Substitutions in a minibinder against a Pseudomonas FCP1 homology protein

The target is an FCP1 homology domain-containing protein from Pseudomonas.

Target sequence: MIHASVKPFEHYQLIVGGDFMAVRPGLIAFLDRLAPHYDFMLWSVSGEEYVNAMLNVIWPKEHELKAIYTGKHARPHVENGYGIPTYKELYKVSRRLPYSRSQILALDDRPLAHKFNYGNLVQIQPFLGDPDDREFEKVGNLLENLAGVPDVRTVEKRWFKMMPDMYADKRAQGAGEPSPGS

Starting binder: GNLRLVVFSFDNDSGLSGAAKAYLDAADRLYEEAPASAHALLSRESTALEEALEREDDDDDDDDPIINWRRRRR

All structures and binding outcomes here come from computation rather than experiment.

1. Q: What does A19V do in the binder's first helix? A: Predicted binding hardly changes, so the starting design remains the incumbent, the best so far. Binder Ala19 only grazes target Glu79, and valine finds no lasting partner.

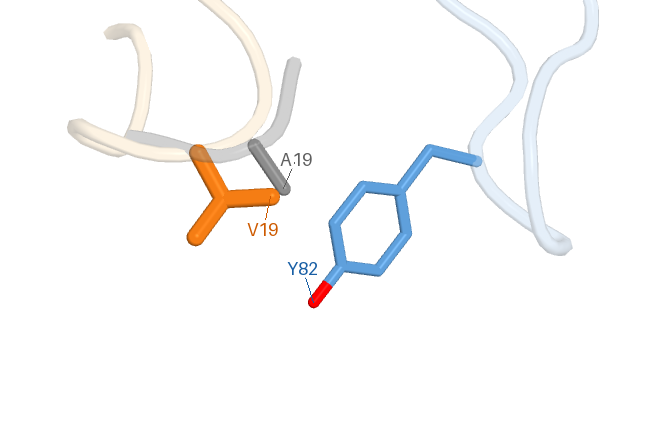
A19V near target Tyr82, with the old side chain gray, the new one orange and the target blue. Each close-up shows one of several predicted models, with close polar atoms joined by dashes; a bond that most other predictions lack is treated as absent in the text.

2. Q: How does E50H fare in the second helix? A: The calculation has no preference, and the incumbent stays. Histidine gives up a salt bridge to target Arg101 and hydrogen bonds to the backbone of Leu90 and Tyr91. A new hydrogen bond to target Glu89 may compensate.

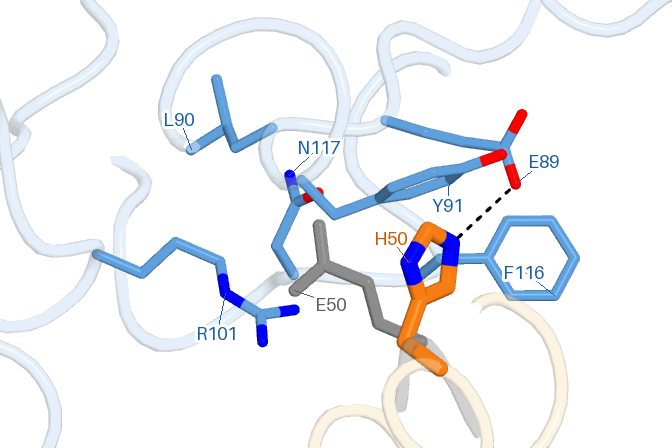
E50H among target Glu89, Tyr91, Arg101 and Phe116.

3. Q: What about E54A+R72K? A: The model calls it a draw, and neither is kept. Binder Ala54 loses a salt bridge to target Arg101 but still touches Tyr91. In the binder's tail, Lys72 retains a backbone hydrogen bond to target Asn56.

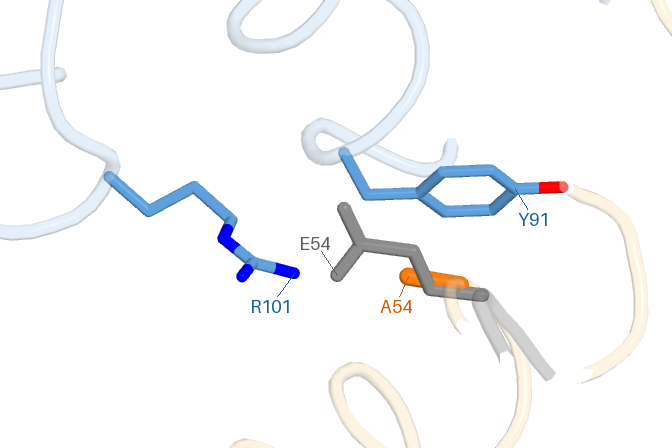
E54A beside target Tyr91 and Arg101.

4. Q: What comes of F8L+F10S+P65V? A: This mutant is about as likely to bind, by the model, and is set aside. On the binder's strand, Leu8 sheds most of phenylalanine's hydrophobic contacts but preserves the backbone pairing. Possibly offsetting that, binder Ser10 hydrogen-bonds to target Ser44, and binder Val65 reaches target His73.

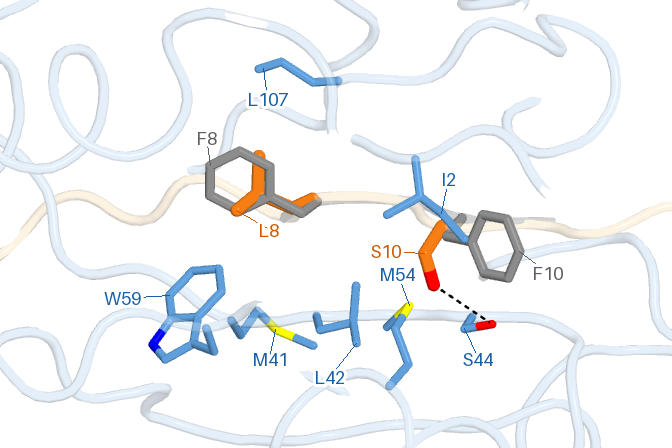
F8L+F10S with target Ile2, Ser44, Met54 and Trp59.

5. Q: What does F10M do, just past the strand? A: The calculation favors it, making it the incumbent. Methionine keeps target Ile2 and Met54, trades Tyr50 for Leu42 and Val51, and adds a backbone hydrogen bond to Ser44. A flexible chain may fit this hydrophobic patch better than a rigid ring.

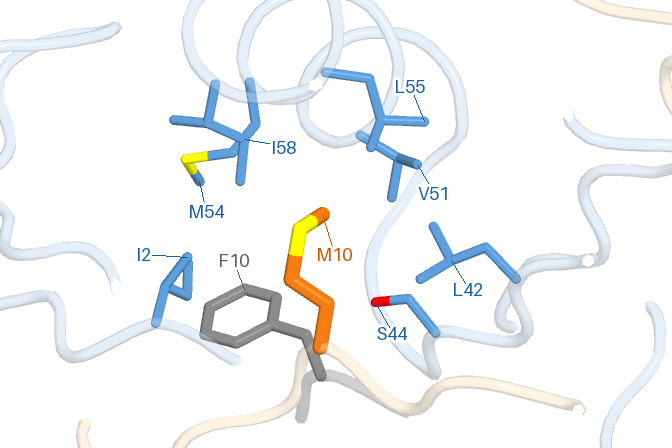
F10M among target Ile2, Leu42, Val51 and Met54.

6. Q: And its neighbor, S9N? A: Predicted binding is essentially level, so serine stays. Asparagine still touches target Asp108 and hydrogen-bonds to Leu107's backbone. Serine's other hydrogen bonds, including one to target Lys88, disappear at little apparent cost.

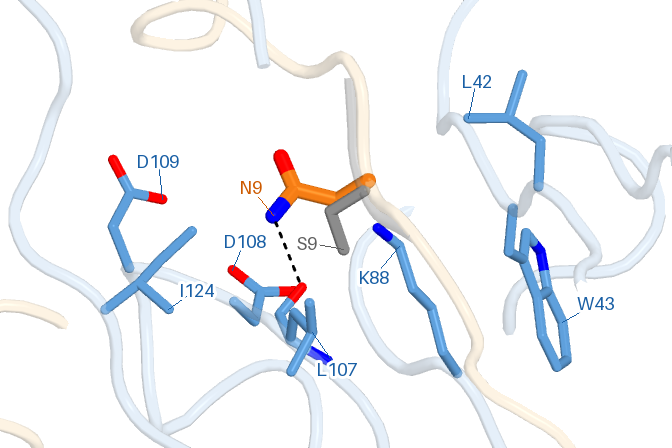
S9N near target Lys88, Leu107 and Asp108.

7. Q: How does H39Y+N68P compare? A: By the model it is more likely to bind, and both substitutions carry forward. In the second helix, binder Tyr39 leaves target Val155 to hydrogen-bond with Lys157 and lie against Arg158. Binder Pro68, lacking an amide hydrogen, loses backbone pairing with target Lys66. The larger ring may explain the gain, but neither substitution is tested alone.

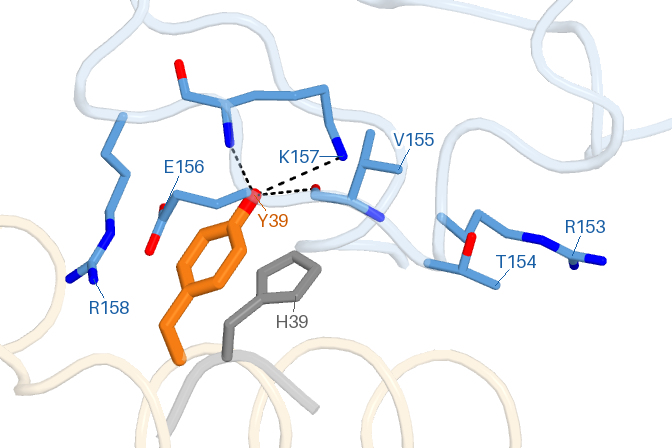
H39Y alongside target Val155, Glu156, Lys157 and Arg158.

8. Q: What happens with G15N+L49Y? A: The calculation strongly disfavors it, and the incumbent stands. Binder Asn15 loses glycine's faint contact with target Ile84, while binder Tyr49 meets target Phe116 just as leucine does. Elsewhere, binder Tyr39 loses its bonds to target Lys157. These changes hardly explain so large a drop, though the loop may need glycine's flexibility.

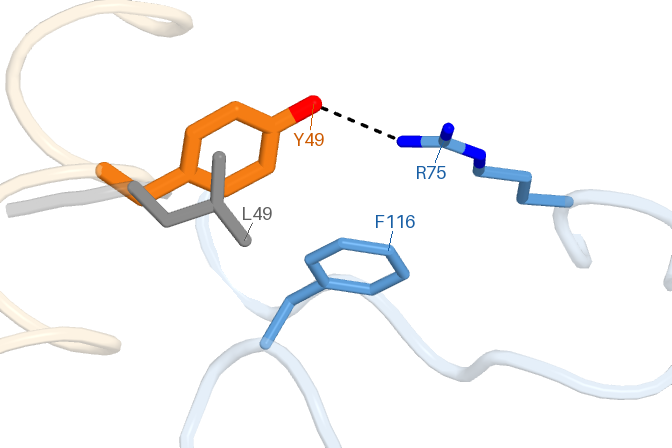
L49Y beside target Arg75 and Phe116.

9. Q: Where does V6L+D28Y land? A: It is less likely to bind, by the model, and is dropped. Binder Leu6 reaches further hydrophobic partners, including target Phe30 and Leu143. Binder Tyr28 gains target Tyr118, Leu121 and Gln123, but sacrifices a salt bridge to Arg110 and a hydrogen bond to Leu112's backbone. Those polar links may be worth more than the added packing.

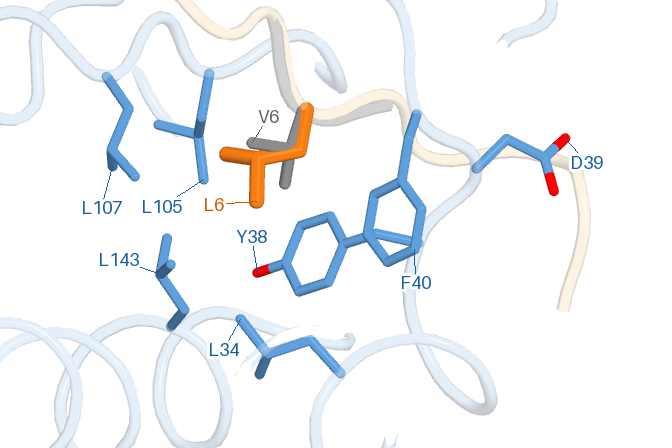
V6L among target Tyr38, Phe40, Leu105 and Leu143.

10. Q: What follows from L5Q+F8D+E51D? A: Binding becomes far less likely, by the model, so none is retained. The binder shifts, its Gln5 abandoning target Phe40, Met41 and Ile104, and its Asp8 leaving the pocket around target Phe30 and Trp59. Burying polar groups is costly, which probably outweighs binder Asp51's new salt bridge to target Arg101.

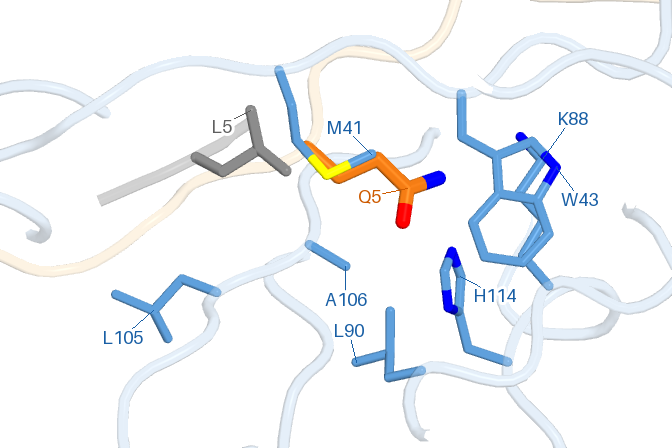
L5Q with target Trp43, Leu105 and Ala106.

11. Q: How about N12S+E32T+W69Y? A: The calculation disfavors it, leaving the incumbent in place. Binder Ser12 loses target His3 and Ala4, and binder Thr32 keeps a hydrogen bond to target Gln123 but not the packing. Binder Tyr69 preserves most of tryptophan's contacts, so the other two shortened side chains may be responsible.

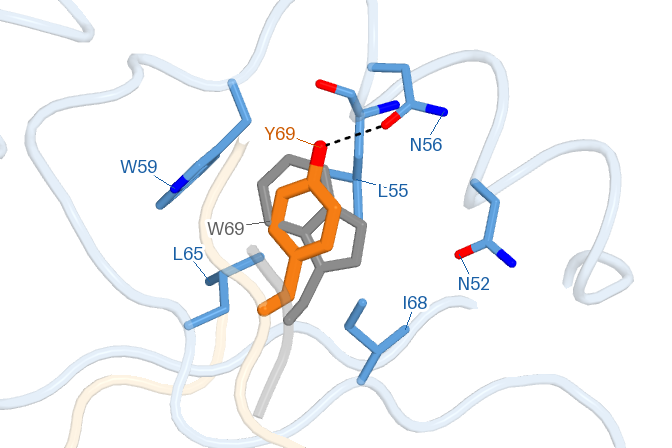
W69Y among target Leu55, Asn56, Trp59 and Leu65.

12. Q: What does L5Y+E50V+I66E do? A: It is heavily disfavored by the calculation and discarded. The model cannot place this binder reliably, so its contacts are unknown. Tyrosine might crowd binder Leu5's site beside target Met41 and Ile104, and valine cannot reproduce binder Glu50's polar bonds.

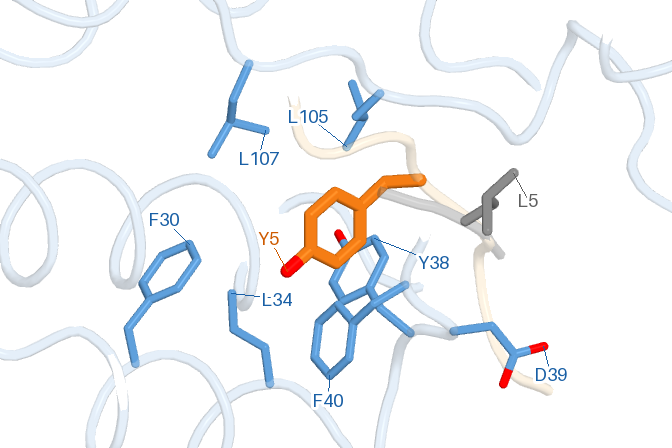
L5Y with target Tyr38, Phe40 and Leu105.

13. Q: How does V6I+S43V fare? A: It is more likely to bind, by the model, and becomes the incumbent. Binder Ile6 maintains the strand pairing and adds target Leu34 and Phe40. Binder Val43 exchanges a hydrogen bond to target Arg153's backbone for packing against Tyr118 and Gly119. Either could help, and isoleucine, unlike the earlier leucine, retains the beta branching that suits strands.

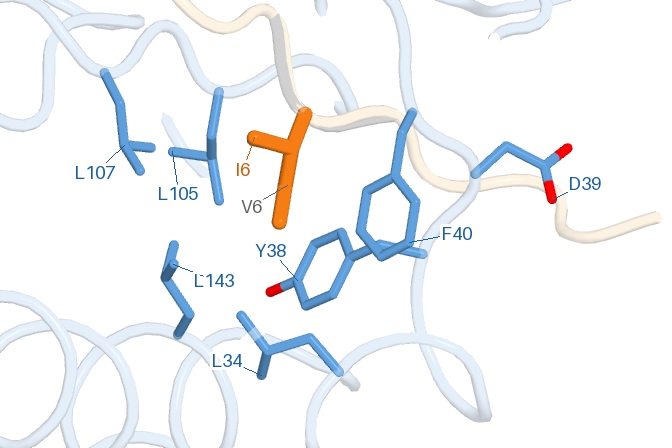
V6I among target Leu34, Tyr38, Phe40 and Leu107.

14. Q: What is the effect of Y31H+E50K+R70I? A: The calculation disfavors it by a wide margin, and the incumbent holds. None of the new residues makes steady contact. Binder Tyr31's packing against target Pro111, Tyr118, Leu121 and Arg158 vanishes, and target Arg101 may repel binder Lys50. Binder Arg70 has little contact to lose, making the first two substitutions likelier causes.

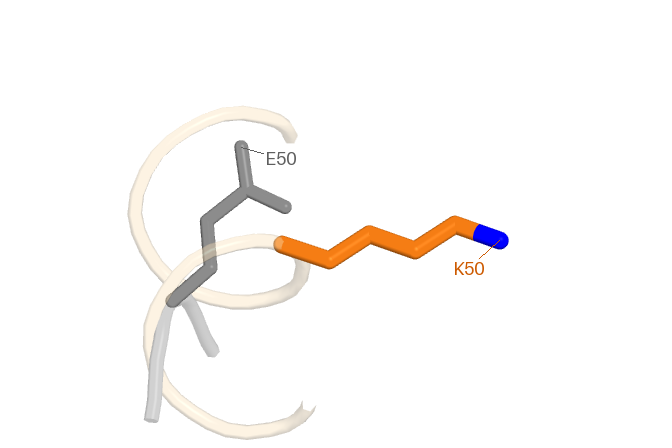
E50K, with no target residue near enough to draw.

15. Q: And V7F+L49T+L53Q? A: The model finds it less likely to bind, so it goes no further. Binder Phe7 gains target Trp43, Lys88, Leu90 and His114, but binder Phe8 and Met10 lose contacts, perhaps through crowding. Binder Thr49 and Gln53 still meet target Phe116, though polar groups may suit that ring less than leucines do.

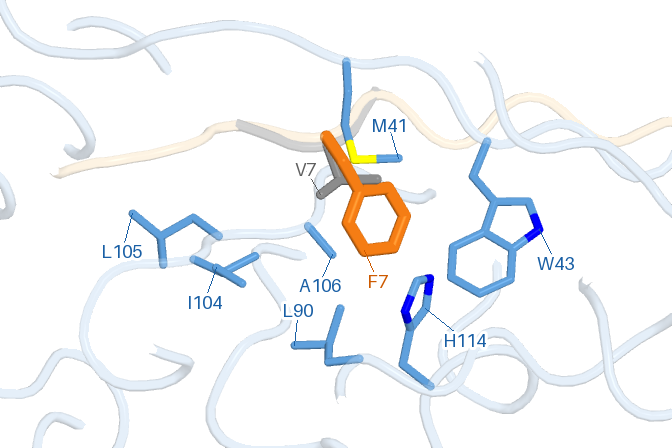
V7F among target Met41, Trp43, Leu90 and His114.

16. Q: What does I66R do in the tail? A: The prediction barely moves, and isoleucine stays. Arginine gives up contact with target Glu48 and backbone pairing with Ile68, suggesting that this attachment contributes little.

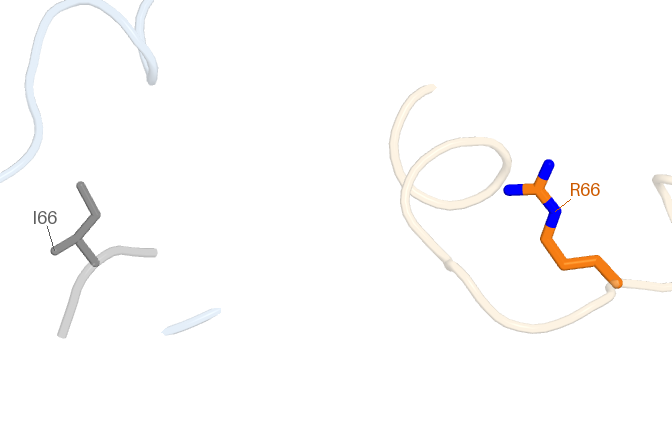
I66R, with no target residue within drawing range.

17. Q: What comes of S14E+I66L+W69Y? A: The calculation favors this mutant, which takes over as incumbent. Binder positions 14 and 69 have no steady target contact before or after, Trp69 having already left its earlier site. Binder Leu66 loses target Glu48 and Ile68. The contacts do not explain the gain.

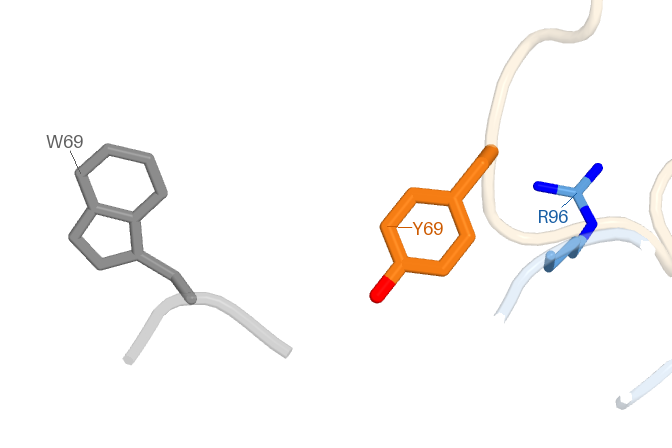
W69Y near target Arg96.

18. Q: How does F8W+L66Y compare? A: Binding is less likely, by the model, and the incumbent remains. Binder Tyr66 restores pairing with target Ile68. Binder Trp8 reaches target Met1, Leu27 and Phe136 but loses Phe40 and Leu42, while binder Ile6 and Met10 also shed contacts. The bulkier ring may disturb its neighbors' fit.

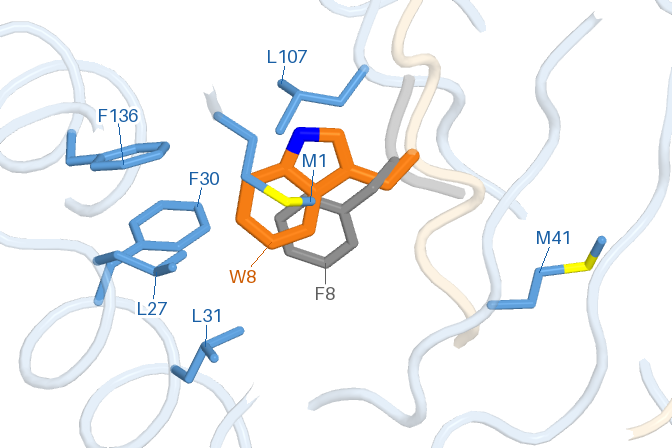
F8W among target Leu27, Phe30, Leu31 and Phe136.

The best design overall is mutant 17, which carries V6I+F10M+S14E+H39Y+S43V+I66L+N68P+W69Y. By the model, it is far more likely to bind than the starting design, and its interface is predicted with confidence.

Final binder: GNLRLIVFSMDNDEGLSGAAKAYLDAADRLYEEAPASAYALLVRESTALEEALEREDDDDDDDDPLIPYRRRRR

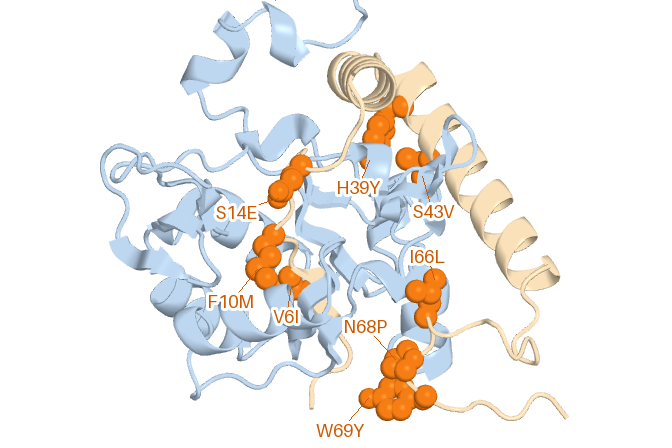
The final complex, with the target pale blue, the binder pale orange and side chains that differ from the start as orange spheres.

For this target, the predictions favor a hydrophobic binder strand whose backbone pairs with target Asp39 to Trp43 on one side and Gln103 to Leu107 on the other. Binder Leu5, Ile6, Val7 and Phe8 supply the packing, with flexible Met10 just beyond, the only gain traced to a single substitution.

Along the helices, they favor binder Tyr31 and Tyr39 against target Arg158, a small hydrophobic residue at binder position 43 beside target Tyr118, and binder Leu49 and Leu53 against target Phe116. Acidic binder Asp28 and Glu50 complement target Arg110 and Arg101, although histidine is tolerated at position 50. Contacts made by the binder's tail appear dispensable.

The calculation disfavors mutants with polar or much bulkier side chains in the binder's strand, lysine at position 50, or replacements for binder Gly15, Asp28, Tyr31 or Leu49. Each warning comes from combined substitutions, so individual blame is uncertain.